# Side-chain swaps in a minibinder against a GNAT family N-acetyltransferase

The target was a GNAT family N-acetyltransferase from Vibrio parahaemolyticus.

Target sequence: MHTLQAHKKTREMKTSPLITKEAMGNELISRNFGKRDEKMKLQTVTYSESNELFAVFKQYMMPTIDGAIGWDEDFQFDGFVENIKRDWFRWLIVRNEKAGLVCFRTIESRIHIHLLIVFHPFQRQGLARQFFRLIESKHKSKCLSLSSLKNNKIAIYMYTKYGFKVIAEDEHFYSFIKFNTNREVP

Starting minibinder sequence: MTKEEAKIVAYILLEVYFSAKFRLKYLEESGSDDEERKKILKEYAEDVKKKILKIMRKYDLLKYFASKSSSSSNDNAAVYALYLFLF

A model of the two together, with the target as the first chain:
Amino acid sequence: MHTLQAHKKTREMKTSPLITKEAMGNELISRNFGKRDEKMKLQTVTYSESNELFAVFKQYMMPTIDGAIGWDEDFQFDGFVENIKRDWFRWLIVRNEKAGLVCFRTIESRIHIHLLIVFHPFQRQGLARQFFRLIESKHKSKCLSLSSLKNNKIAIYMYTKYGFKVIAEDEHFYSFIKFNTNREVP
Amino acid sequence: MTKEEAKIVAYILLEVYFSAKFRLKYLEESGSDDEERKKILKEYAEDVKKKILKIMRKYDLLKYFASKSSSSSNDNAAVYALYLFLF
């Protein structure tokens, strides 16, 4: 019937609070003492770690979601379980430490980013930009997409500065896309 | 914008359009008296619908979406099929 997958997609988009929460900027206190050569790595989230994913999501996203549409724990947990797969999560690893949590998947010709969290000690060090560059370098034929709550002004500013463009909006969200122009020559 | 990029944009806009239509339907069926929100949702949905139709016409995408919606190996076939509800 015309509604089953459309219904699930509509609920995910309508109720999905997955947005990035990182302010672009220079943090005057940095853990990068004496080291210059850091490659960001994406590490698989293990089965034993999976029970912590919602707790991390709640810790970093609840204030923004509550300020926009109100936080309903059961609603958010159900949406998280129904719409998000563990295989889409990766730890951001910088200097052999977990610096954040990301959730993304390939949808046809794009990488959709459901969640991008940079942990507090690592914020304002350009890690979100580093992640975007990493994904684009590994997937040169694919563009990036994501959604952001409209009240998340810092994230919106960062996406726009990186080159994301708004292609749609509704009452709570902007939908963003960034085409990977490094592949197109003339 | 290239045709390949237009395919991606149209797909995303279909998802956005039907999310707005579904939310509007929910408000109408629940008896909500929030007429301003209903109006806002209607306007968002119509704006997105116009964008989808313009892109599909300019880049000749109907055949592409029809093909992807009927593919048995495409996990996203239902989203591609949503284009049928624009007409």

Every structure described here was a computed model of the binder with its target, and every outcome was predicted from such models rather than measured.

1. The first candidate made the swaps S19K+F22N+N76D in the starting design, the initial parent sequence. On binder helix 1, Ser19 grazed target Thr10 and Lys14, and Phe22 rested against target His7; on helix 4, Asn76 hydrogen-bonded to target Glu108. The combination was computed to be unfavorable. Lys19 only brushed target Lys14, Asp170 and Phe173, Asn22 only brushed target Arg11, and Asp76 had no lasting partner. Losing an aromatic contact and placing an acid near Glu108 may both have hurt. The swaps were dropped.

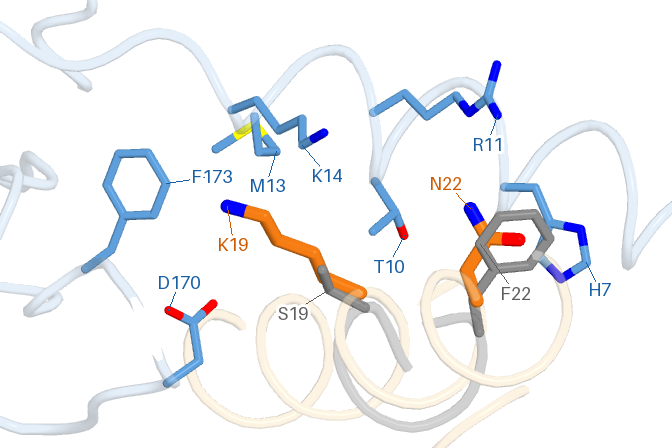
S19K and F22N near target His7, Arg11, Lys14 and Asp170, with old side chains in gray, new ones in orange and target residues in blue. In every panel, a dashed line is a polar contact in that particular model; the text goes by what most predictions agree on, which may be fewer bonds.

2. L82W enlarged a leucine on binder helix 4 that lightly touched target Ala6. The swap was predicted to diminish binding greatly and was not kept. Trp82 settled against target Asn83 in a shifted pose, while binder Lys68 and Asn76 lost their bonds to target Glu108. The bulky indole probably found its new contact at the expense of existing ones.

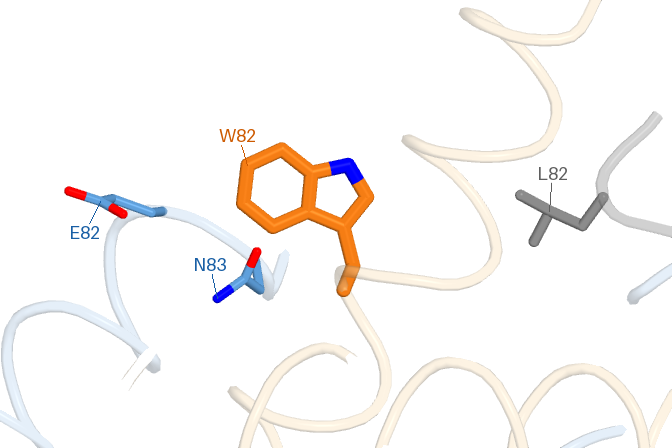
L82W beside target Glu82 and Asn83, with the old binder laid onto the new pose.

3. F18L replaced a phenylalanine on binder helix 1 that made no consistent contact with the target. The modelled interface deteriorated, so the parent sequence stayed. Leu18 was equally out of touch, although the binder moved. The contacts did not explain the result; the ring may have helped support the binder's own fold.

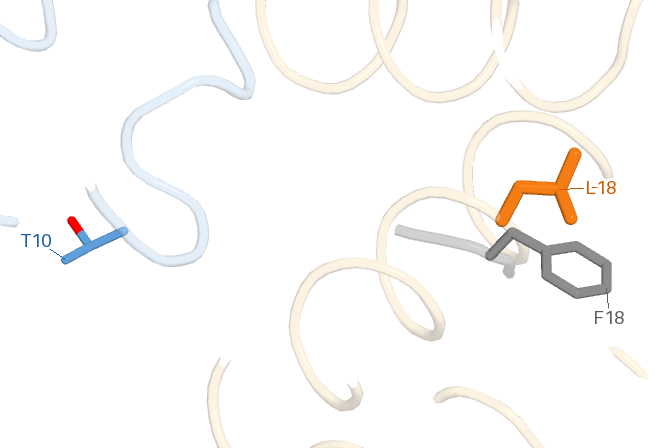
F18L shown with target Thr10.

4. In T2Y+I8D+L41A, binder Thr2 in the opening loop and Leu41 on helix 2 had no stable target partners, while Ile8 on helix 1 lay against target Ser109 and Cys143. This candidate was computed to be strongly unfavorable and was discarded. It gave no reliable pose from which to read contacts. Burying a short, charged aspartate in place of isoleucine was a plausible cause, since stripping water from a charge is costly, but the other swaps could have contributed.

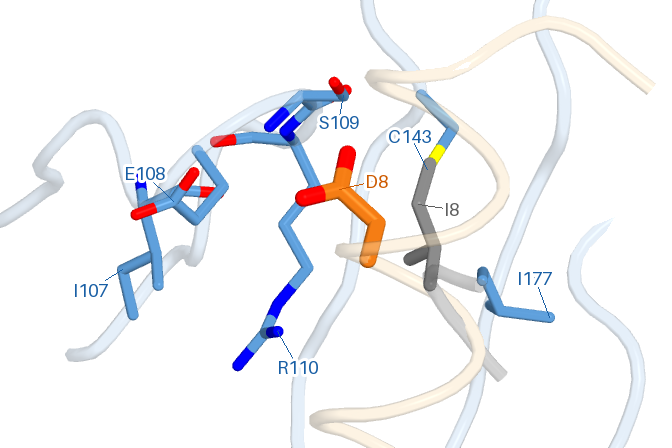
I8D near target Ser109, Cys143 and Ile177, with the variant laid onto the earlier design's pose.

5. Y44K+K68R altered binder helices 2 and 3. Tyr44 hydrogen-bonded to target Lys150 and lay across Glu169 and Asp170, while Lys68 formed a salt bridge with target Glu108. The pair was predicted to diminish binding and was set aside. Arg68 preserved the bridge. Lys44 bonded to the backbone of Glu169 and still touched Asp170, but the link to Lys150 was gone. Tyrosine's broad ring and hydroxyl seemingly suited this spot better than a flexible cation, despite the nearby acids.

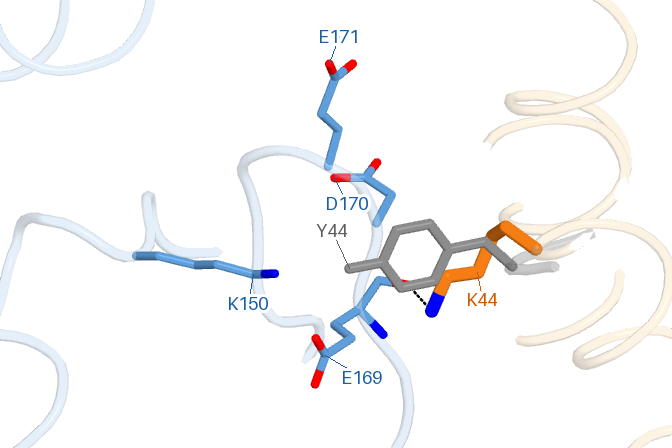
Y44K among target Lys150, Glu169, Asp170 and Glu171.

6. The next candidate was L41H+K68E+Y80H. Binder Leu41 had no regular partner, Lys68 paired with target Glu108, and Tyr80 on helix 4 both leaned on that glutamate and hydrogen-bonded to it. The modelled interface deteriorated, and the parent sequence was retained. His41 gained packing and a hydrogen bond with target Glu171, but Glu68, His80 and the unchanged binder Asn76 all let go of Glu108. Those losses, perhaps driven by the charge reversal at position 68, probably outweighed the gain.

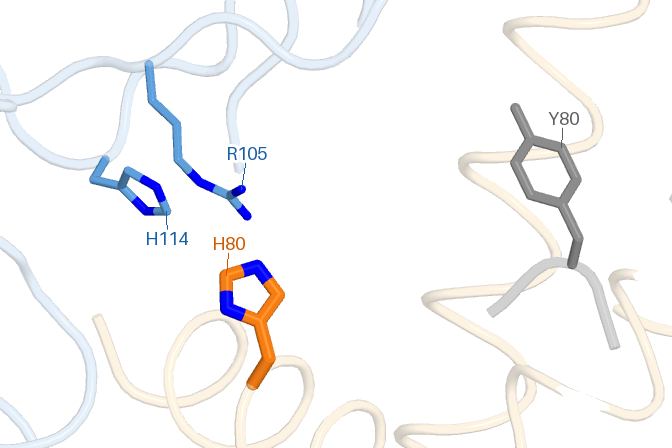
Y80H with target Arg105 and His114, the old binder laid onto the new pose.

7. I8E+Y44L+N76D changed binder Ile8, which touched target Ser109 and Cys143; Tyr44, which engaged target Lys150, Glu169 and Asp170; and Asn76, bonded to target Glu108. The set was computed to be unfavorable and was not adopted. Glu8 kept the packing, bonded to the Ser109 backbone and formed a salt bridge with target Arg110. Leu44, however, held only Asp170, and Asp76 held nothing. The new polar contacts may not have repaid those losses or the cost of partly burying a glutamate.

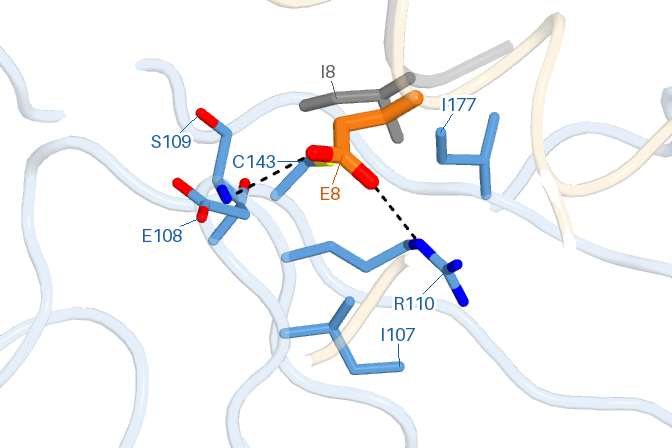
I8E beside target Ser109, Arg110 and Cys143.

8. L13R replaced a leucine on binder helix 1 that just reached target Ile167 and Ala168. It was predicted to boost binding, and this candidate became the parent sequence. Arg13 hydrogen-bonded to the backbone of Ile167. As the pose adjusted, binder Val9 also closed onto Ile167, while binder Tyr11 and Tyr80 lost their packing against target Ile107 and Glu108, respectively. Arginine's long reach and hydrogen-bond donors likely let it fasten helix 1 to this target strand, which leucine could not do.

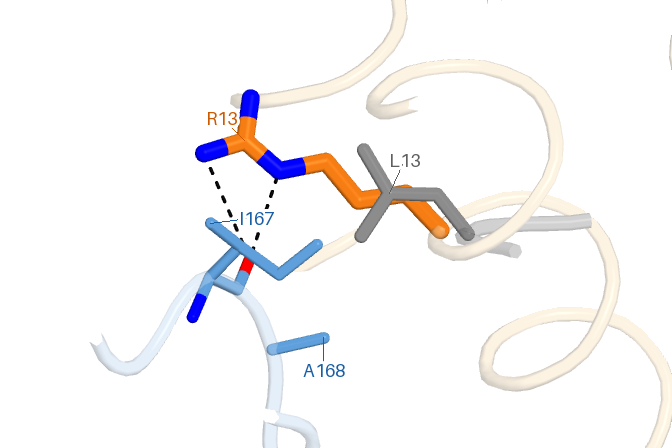
L13R next to target Ile167 and Ala168.

9. E15D shortened an acid on binder helix 1 that, in the new parent sequence, only skimmed target Arg110. Predicted binding was essentially unchanged, and Glu15 stayed. Asp15 made no persistent target contact, suggesting that the marginal touch had contributed little in this background.

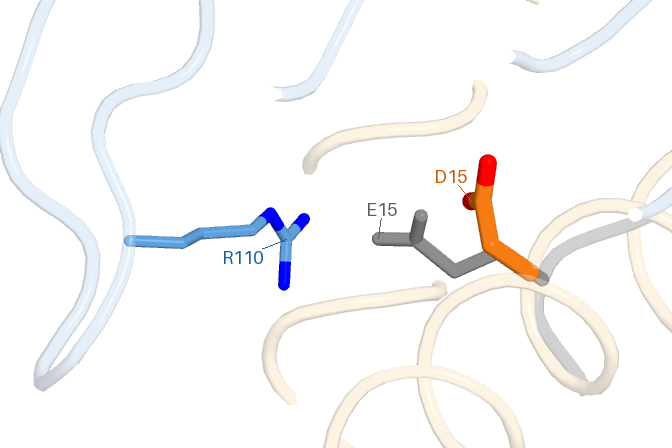
E15D shown with target Arg110.

10. E5Q+S30I changed opposite ends of binder helix 1, where Glu5 rested on target Phe179 and Ser30 had no steady partner. The modelled interface improved, and both swaps were carried forward. Gln5 still rested on Phe179, Ile30 found no partner, and binder Arg23 lost its salt bridge to target Asp170. The contacts offered no clear reason for the gain, and this candidate alone could not show which swap mattered.

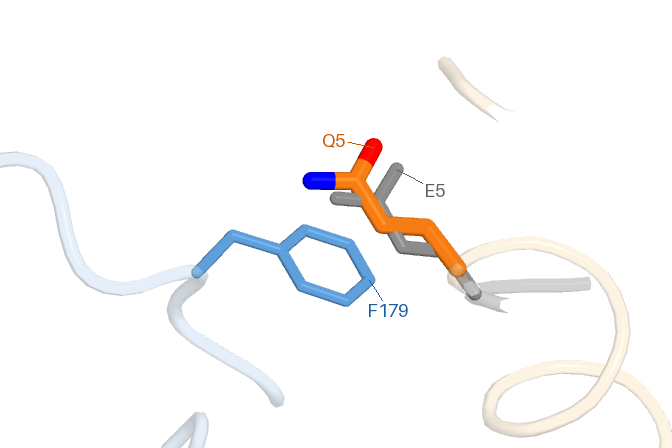
E5Q against target Phe179.

11. Y11E+S19K+D47K redistributed charge. On binder helix 1, Tyr11 grazed target Arg110 and Ser19 grazed target Thr15; Asp47 on helix 2 had no lasting contact. The combination was computed to be favorable, and all three swaps entered the parent sequence. Lys19 formed a salt bridge with target Asp170, and Lys47 with target Glu169, whereas Glu11 sat near the like charge of target Glu108. Matching the acidic stretch with lysines was the likeliest benefit, although no swap was isolated. S19K had also appeared in the unfavorable first candidate without forming this bridge, so its value probably depended on the surrounding sequence and pose.

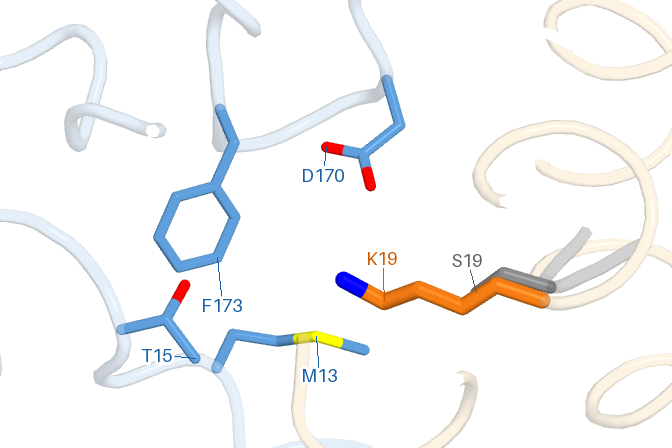
S19K near target Met13, Thr15, Asp170 and Phe173.

12. Q5E restored the original glutamate where binder Gln5 lay against target Phe179. The swap was computed to be about neutral, so Gln5 remained. Glu5 made the same contact, as might be expected of a side chain so similar in shape. This hinted that the gain in candidate 10 owed something to S30I, though the background had since changed.

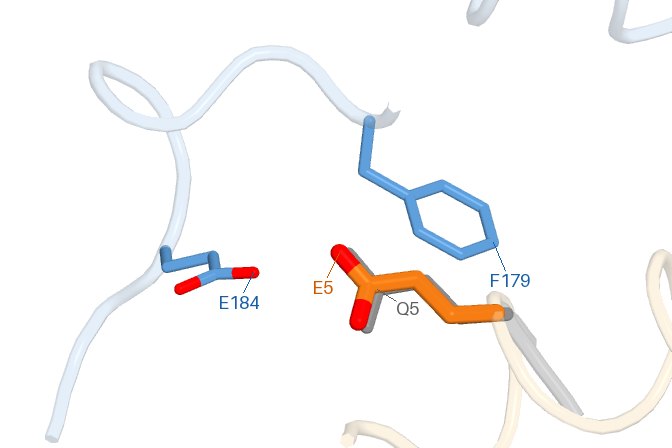
Q5E with target Phe179 and Glu184.

13. Q5L+F87M replaced binder Gln5, on target Phe179, and the terminal Phe87, which had no consistent target contact. The pair was predicted to diminish binding sharply and was rejected. The binder could not be placed with confidence, leaving the cause uncertain. Leucine might seem a natural neighbor for an aromatic ring, but position 5 may have needed a polar tip, or Phe87 may have supported the binder's fold.

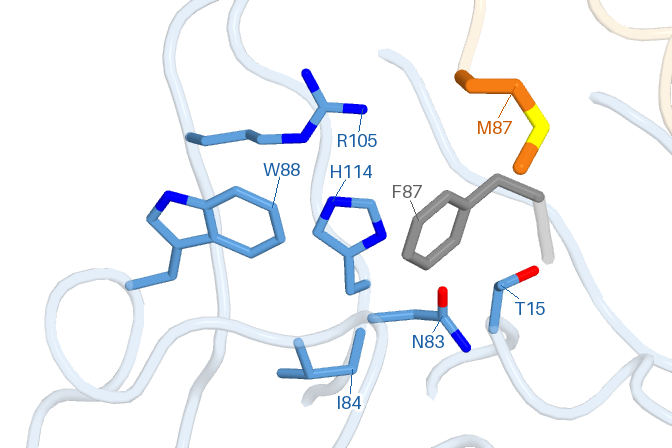
F87M with target Asn83, Ile84 and Trp88, the variant laid onto the earlier design's pose.

14. In Q5I+I30W+L82F, binder Gln5 touched target Phe179, while Ile30 and Leu82 had no stable partners. The modelled interface deteriorated markedly, and the parent sequence stood. Ile5 still met Phe179, Trp30 brushed target Arg11, and Phe82 stayed unengaged. In the shifted pose, binder Val9 left Phe179, Ile8 traded target Ile177 for Ser109, and Lys47 lost target Glu169, although binder Arg23 regained target Asp170. The new hydrophobic side chains may have nudged the helices away from their better seating.

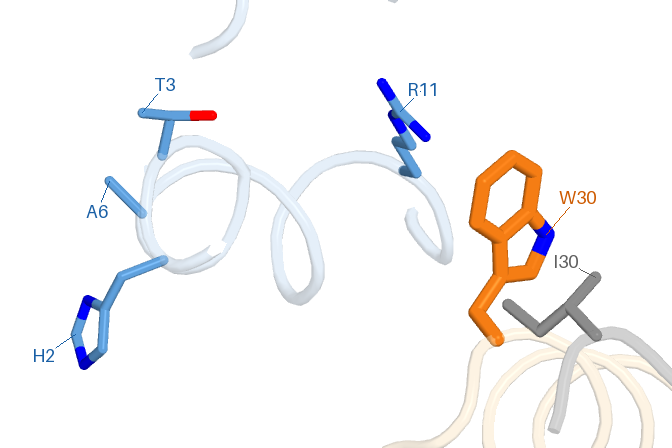
I30W near target His2, Thr3, Ala6 and Arg11.

15. Q5F+K47R exchanged binder Gln5, beside target Phe179, and Lys47, salt-bridged to target Glu169. This candidate was computed to be highly unfavorable and was not kept. No trustworthy pose emerged. Because K47R preserved the charge, suspicion fell more on Phe5: every candidate with a hydrophobic residue there had fared far worse. Each carried other swaps, however, so this remained an inference.

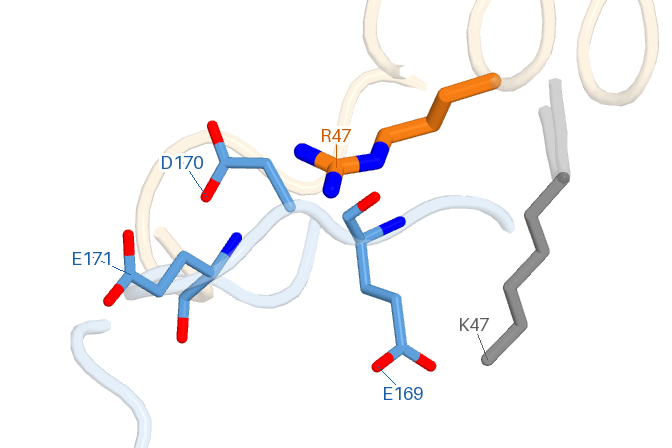
K47R by target Glu169, Asp170 and Glu171, with the variant laid onto the earlier design's pose.

16. E11Q+R13P+R37A replaced three charged binder residues. Glu11 lay near target Glu108, Arg13 bonded to the backbone of target Ile167, and Arg37 on helix 2 paired with target Glu171. The swaps were predicted to diminish binding severely and were dropped. Gln11 grazed target Arg110, Pro13 touched target Ile167 and Ala168 without the hydrogen bond, and Ala37 had no partner. Binder Lys47 also lost its bridge to target Glu169. These losses, along with proline's tendency to distort helices, probably overwhelmed any relief of repulsion at position 11.

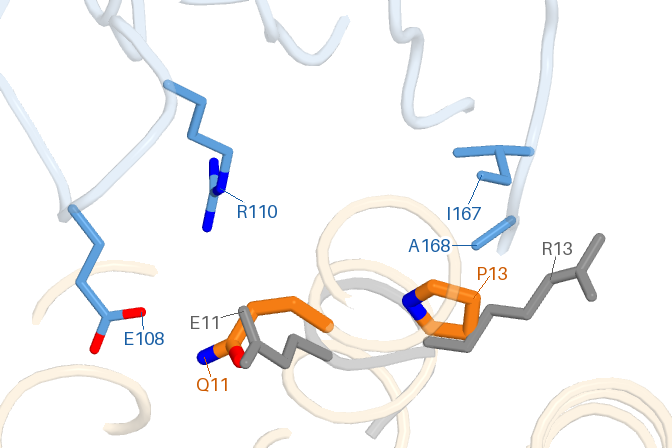
R13P and E11Q with target Glu108, Arg110, Ile167 and Ala168.

The best design overall was candidate 11, which carried E5Q+Y11E+L13R+S19K+S30I+D47K. It was computed to be far more favorable than the starting design, and its interface was modelled with confidence.

Final sequence: MTKEQAKIVAEIRLEVYFKAKFRLKYLEEIGSDDEERKKILKEYAEKVKKKILKIMRKYDLLKYFASKSSSSSNDNAAVYALYLFLF

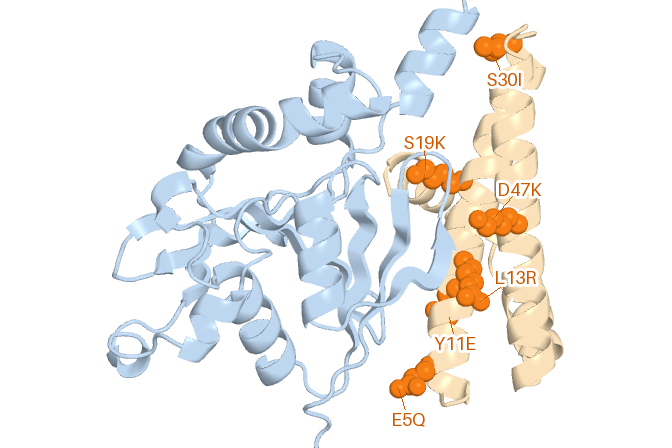
The whole final complex, with the target in pale blue, the binder in pale orange and side chains that differ from the start as orange spheres.

The predictions favored a binder whose helix 1 laid compact hydrophobic side chains along the target's strands. Binder Ile8 met target Cys143 and Ile177, Val9 met Ile167 and Phe179, Ile12 met Arg110 and Ile167, and Val16 met Ala168. Beside them, binder Glu15 paired with target Arg110, and a long hydrogen-bond donor, Arg13, reached the backbone of target Ile167. That arginine was the only gain traced to a single swap.

They also favored positive charges facing the target's acidic stretch, with binder Lys47, Lys19 and Arg37 opposite target Glu169, Asp170 and Glu171, respectively. Binder Tyr44 spread its ring over the same stretch and bonded to target Lys150. At binder position 5, either glutamine or glutamate suited target Phe179.

The predictions disfavored tryptophan at binder position 82 and leucine at 18, each tested alone. With less certainty, because these came in combinations, they argued against acids at binder positions 8, 68 and 76, hydrophobic residues at 5, proline at 13, and the loss of Tyr44 or Arg37.